Side-chain swaps in a nanobody against GrpE

The target was the nucleotide exchange factor GrpE from Omegavirus, or possibly one domain of it: MSLSRPSTPRKEPERQQVDTRPPGADDLDPVTVEKRIQELVEALDAALLEWRALFRAHKEADRNFDQAYALAKINVDKDVPYNDRGQYATLETMDEREAKDIALEAFKYAEERLDAIKKALSAWQSLSNSIRAAYLNAR

The starting nanobody, numbered sequentially along its chain, was: QVQLVESGGGLVQAEGSLRLSCLVSGDISIILSMGWYRQAPGKQREFVARITLLDRTKYADSVRGRFTISKDNSKKTLYLQMGSLQPEDTAVYYCRLGSSDFYWGQGTQVTVSS

All structures and changes in binding described here were computed, and none was measured.

1. The first candidate carried I30→V + D101→G. The nanobody's I30, in CDR1, rested against target L54 and A57, while D101, in CDR3, had no lasting contact with the target. The result was a predicted gain, and this candidate became the reference, the best design so far and the base for further swaps. The nanobody shifted on the target, and V30 met target A53 as well as L54 and A57, while G101 stayed out of contact. The shorter valine may have fitted this alanine-rich helix face more closely, or losing an aspartate may have eased repulsion from the acidic site. The swaps came together, so neither could be given the credit.

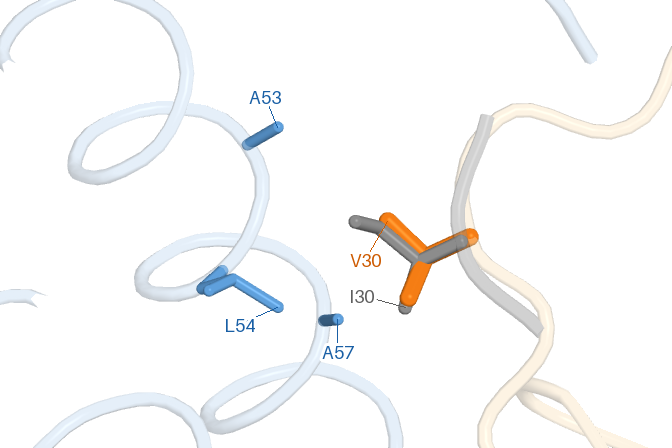
The I30→V swap beside target A53, L54 and A57, with the old side chain in gray, the new one in orange and target residues in blue. Here and below, any dashes link polar atoms that lie close in one sampled model; the discussion ignores those that don't recur across predictions.

2. Next came R96→K, in CDR3, where the arginine formed a salt bridge with target D95. Predicted binding was about unchanged, and the reference kept its arginine. K96 made the same salt bridge, and in a shifted pose the nanobody's F102 also settled against target A99. Both arginine and lysine hold a positive charge at the end of a long side chain, which was probably what D95 needed from a partner.

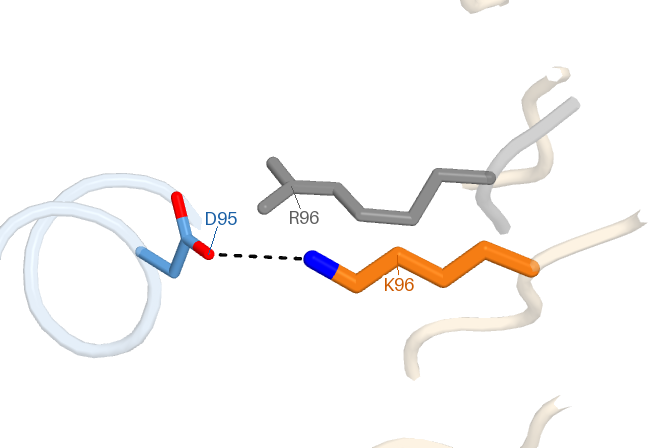
The R96→K swap next to target D95.

3. This candidate combined V30→F + R50→Y + S99→M + S100→N. In the reference, V30 lay against target A53, L54 and A57, and R50, in CDR2, paired with the charge of target E98. In CDR3, S99 grazed target A99 and S100 made a backbone hydrogen bond to target N64. The candidate scored far below the reference and was dropped. It could not be placed reliably on the target, so its contacts were unknown. Losing the salt bridge or crowding the helices with larger side chains could each have contributed.

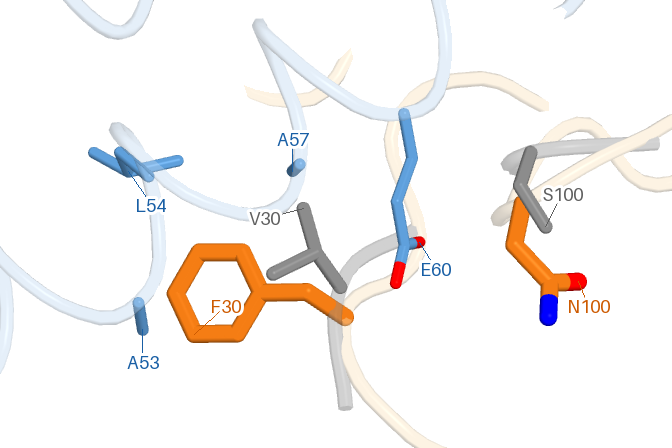
The V30→F and S100→N swaps with target A53, L54, A57 and E60.

4. S99→R was tried alone, replacing the small CDR3 serine that lightly touched target A99. A large predicted loss followed, and the serine stayed. No dependable pose emerged to show why. An arginine might seem a natural partner for nearby target D95 and E98, but a charge helps only if its side chain fits, and there was probably too little room here.

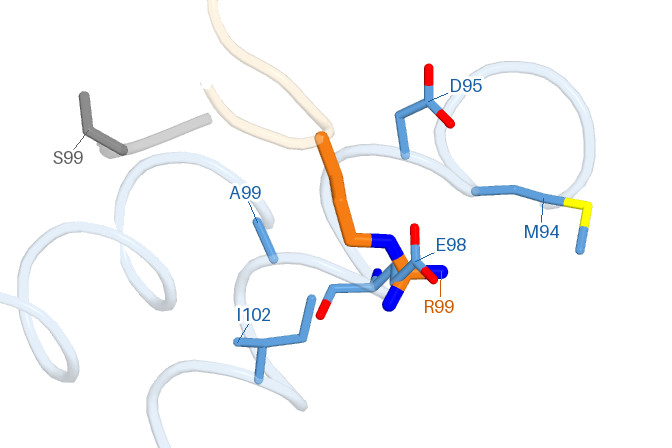
The S99→R swap among target M94, D95, E98, A99 and I102.

5. In CDR2, L53→I changed a leucine that only brushed target L54 and A106. This candidate was a better predicted binder and took over as the reference. The pose shifted, and I53 brushed target I102 along with the earlier partners. Isoleucine has the same size as leucine but branches closer to the backbone, which may have suited the loop or this hydrophobic patch. The gain belonged to this swap alone, although such light contacts did not fully explain it.

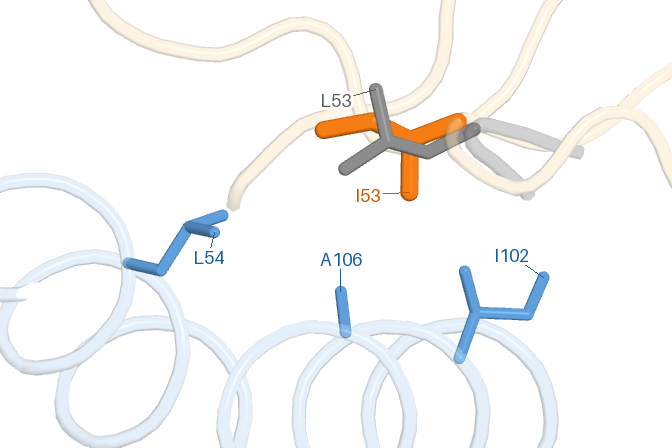
The L53→I swap near target L54, I102 and A106.

6. D27→E + S29→G altered two CDR1 residues, neither of which was in steady contact with the target. The candidate scored about level with the reference and was not carried forward. E27 and G29 also stayed clear of the target, while a shift in pose cost the nanobody's S100 its packing against target E60. These positions probably lay too far from the interface for a longer acid or a more flexible backbone to matter much.

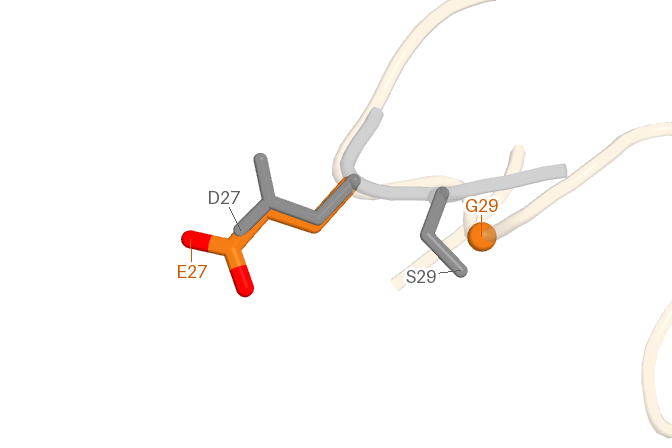
The D27→E and S29→G swaps, with no target residue close enough to be drawn.

7. The swap at position 29 returned in S29→G + D55→G + G98→S + S100→H. S29 in CDR1, D55 in CDR2 and G98 in CDR3 had no stable target contacts, whereas S100 leaned on target E60 and made its backbone hydrogen bond to N64. The candidate scored above the reference and replaced it, bringing all four swaps forward. H100 kept the serine's interactions and added a hydrogen bond to target E60. With the pose shifted, S98 grazed target A99 and the nanobody's L32 came to rest on that same alanine, while both new glycines remained out of contact. A histidine ring can donate a hydrogen bond to a carboxylate from farther away than serine can, making H100 a plausible contributor. Removing the negative charge of D55 may also have helped, and none of these swaps was tested alone.

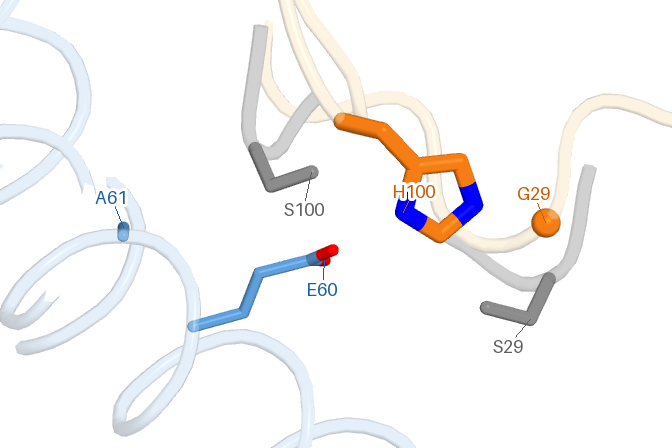
The S100→H and S29→G swaps, shown with target E60 and A61.

8. L32→F + R50→D + R56→D + F102→D reached into all three loops. L32, in CDR1, sat on target A99 and A103. In CDR2, R50 formed a salt bridge with target E98, and R56 lay along target E105 and paired with its charge. F102, in CDR3, rested on target D95 and E96. This was a far poorer predicted binder, and the reference stood. No reliable pose was found. Charge repulsion was a likely cause, since each new aspartate replaced a residue that had faced an acidic partner, although the larger ring at position 32 may have added to the problem.

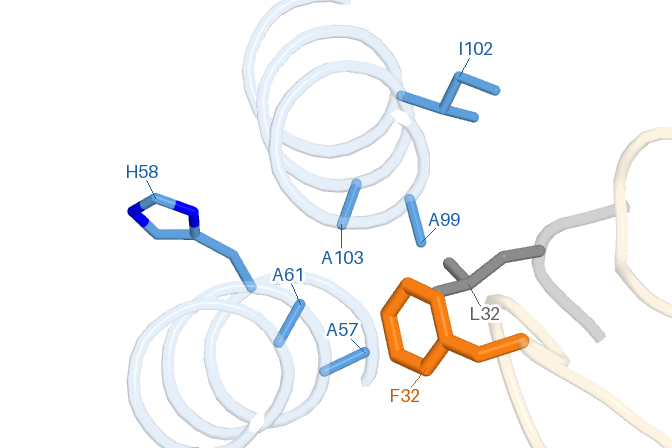
The L32→F swap amid target A57, H58, A61, A99, I102 and A103.

9. Two earlier swaps were paired in L32→F + R96→K. The leucine covered target A99 and A103, and the arginine made the salt bridge to target D95. The predicted loss was large, so neither swap was kept. Again the nanobody had no trustworthy placement. Because R96→K had been neutral alone, albeit in an earlier reference, suspicion fell mainly on L32→F. A rigid aromatic ring may have been too bulky for the space that leucine occupied against the helix.

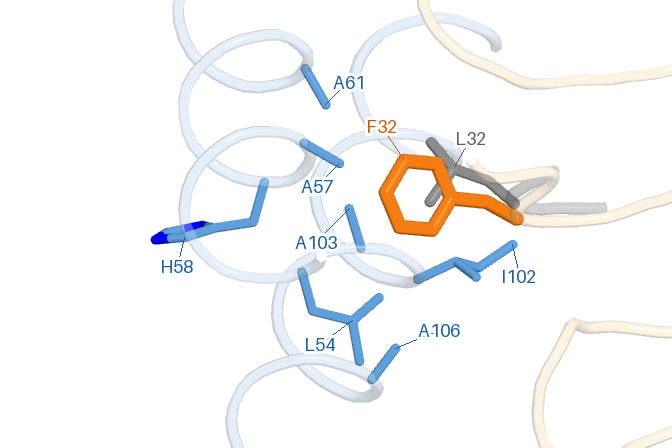
The L32→F swap with target L54, A57, H58, A61, I102, A103 and A106.

10. In L32→P + T52→G, the leucine on target A99 and A103 was changed along with the CDR2 threonine that pressed against target I102. The pair scored far below the reference and was set aside. The nanobody adopted a different pose, with P32 only skimming target N75, Y88 and E92, and G52 just reaching target E96. Proline constrains the backbone and glycine has no side chain to pack, so together they probably removed much of the support for the original placement.

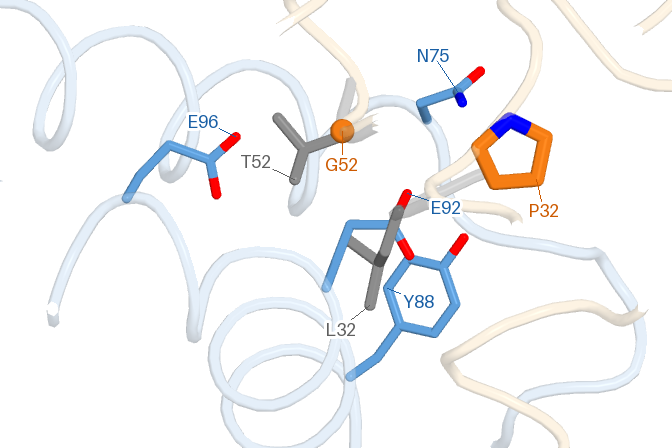
The L32→P and T52→G swaps with target N75, Y88, E92 and E96.

11. Another candidate carried L54→V + R96→N. The nanobody's L54, in CDR2, spanned target E105, A106 and Y109, and R96 was paired with target D95. The outcome was a large predicted loss, leaving the reference as it was. V54 still met E105 and A106 but no longer packed against Y109, and N96 had no steady partner. Elsewhere, R50 lost its salt bridge to target E98 and H100 its hydrogen bond to target E60. Valine was apparently too short for the tyrosine, and neutral asparagine could not form a salt bridge. Either change might have loosened the rest of the interface.

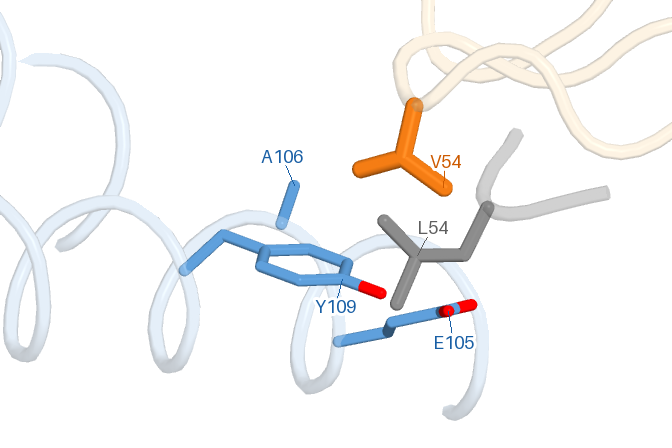
The L54→V swap beside target E105, A106 and Y109.

12. I53→T + R56→G + K58→L + F102→Y put three swaps in CDR2 and one in CDR3. I53 lightly touched target L54, I102 and A106, R56 held target E105 through packing and a salt bridge, K58 grazed target E98, and F102 lay on target D95 and E96. The candidate was a much poorer predicted binder and was discarded. Its pose was too uncertain for contacts to be read. Removing two positive charges near an acidic helix was a plausible cause, but the added hydroxyl groups at positions 53 and 102 could not be ruled out.

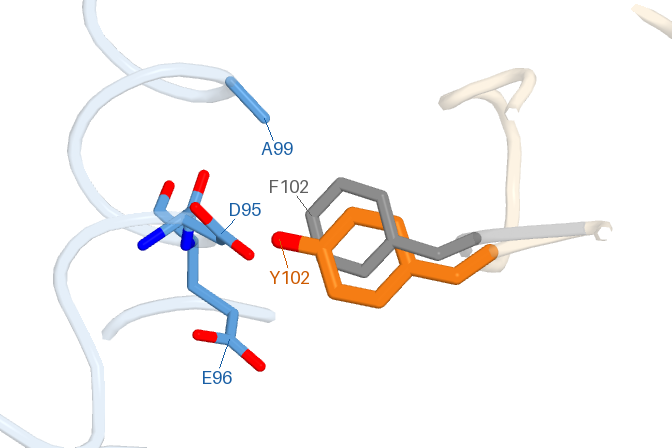
The F102→Y swap near target D95, E96 and A99.

13. V30→A + F102→M changed the CDR1 valine, which by then rested on target A53 and A57, and the CDR3 ring on target D95 and E96. It scored far below the reference, which was retained. In a shifted pose, A30 made only glancing contact with A57, and M102 packed against D95 but not E96. Both new residues were still nonpolar, suggesting that size and shape mattered at one or both sites. Alanine has less reach than valine, and flexible methionine lacks the broad, flat face of phenylalanine.

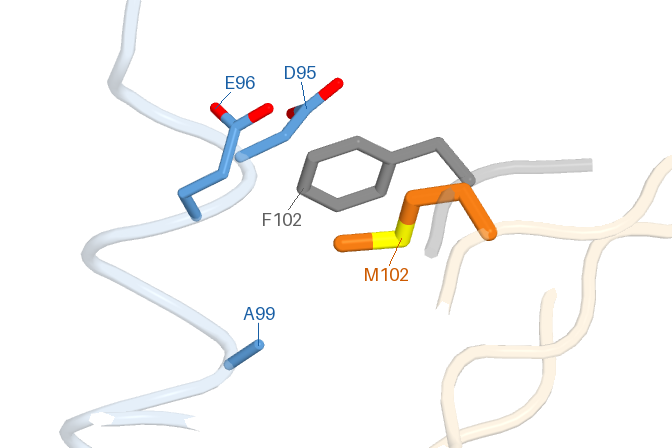
The F102→M swap with target D95, E96 and A99.

14. In S33→Y + F102→H, the CDR1 serine had only faint contact with target I102, while the phenylalanine covered target D95 and E96. Together the swaps gave a large predicted loss and were not kept. Y33 did pack against I102, but H102 merely brushed D95, and the nanobody's H100 lost its packing on target E60. The smaller, more polar histidine may have been a poor substitute for phenylalanine, or the bulky tyrosine may have disturbed CDR3. In either case, a new contact was no guarantee of a better interface.

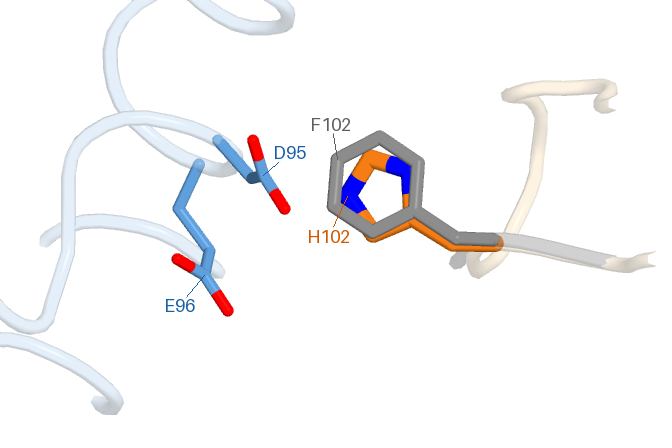
The F102→H swap next to target D95 and E96.

15. L54→K + R56→I exchanged the places of hydrophobic and positive side chains in CDR2. The leucine lay across target E105, A106 and Y109, and the arginine ran alongside E105 and formed a salt bridge with it. This was a far poorer predicted binder, so the reference stayed. With no reliable pose, the reason could only be inferred. Net charge was unchanged, which suggested that placement mattered: lysine brought a charge to a packing site, while isoleucine could not pair with the glutamate's charge.

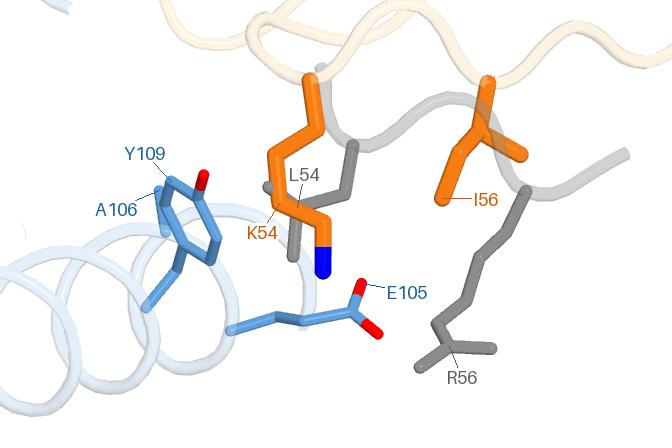
The L54→K and R56→I swaps beside target E105, A106 and Y109.

The best design overall was candidate 7, a far better predicted binder than the starting nanobody. It carried S29→G + I30→V + L53→I + D55→G + G98→S + S100→H + D101→G, and its interface was modelled with confidence.

Its sequence was: QVQLVESGGGLVQAEGSLRLSCLVSGDIGVILSMGWYRQAPGKQREFVARITILGRTKYADSVRGRFTISKDNSKKTLYLQMGSLQPEDTAVYYCRLSSHGFYWGQGTQVTVSS

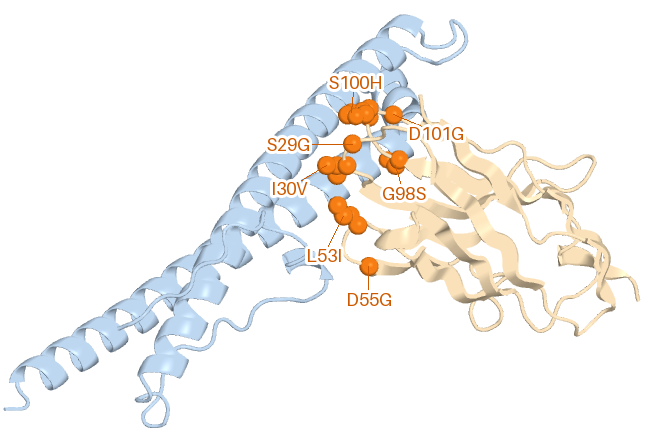
The whole final complex, with the target in pale blue, the nanobody in pale orange and the side chains that differ from the start as orange spheres.

On this helical, acidic site, the predictions favored positive charges in specific places: the nanobody's R50 opposite target E98, R56 opposite E105 and R96 opposite D95, where lysine served about as well when tried alone. The best design also had H100 hydrogen bonding to target E60, with a backbone hydrogen bond to N64. It had shed the unpaired aspartates at nanobody positions 55 and 101, though their separate effects were unknown.

Around those polar contacts, the predictions favored closely fitted, mostly nonpolar side chains. These were the nanobody's V30 on target A53 and A57, L32 on A99 and A103, T52 on I102, L54 on E105, A106 and Y109, and the flat ring of F102 on D95 and E96. Isoleucine was preferred to leucine at nanobody position 53.

The clearest swap to avoid was S99→R, which caused a large predicted loss by itself. The other warnings came from combined swaps and were less certain: removing or reversing the salt-bridging charges, putting aromatic rings at nanobody positions 30, 32 or 33, trimming V30, T52 or L54, and replacing F102. Overall, the predictions favored medium-sized hydrophobic residues against the target's alanine-rich patches, and positive charges where they had room to reach an acidic partner.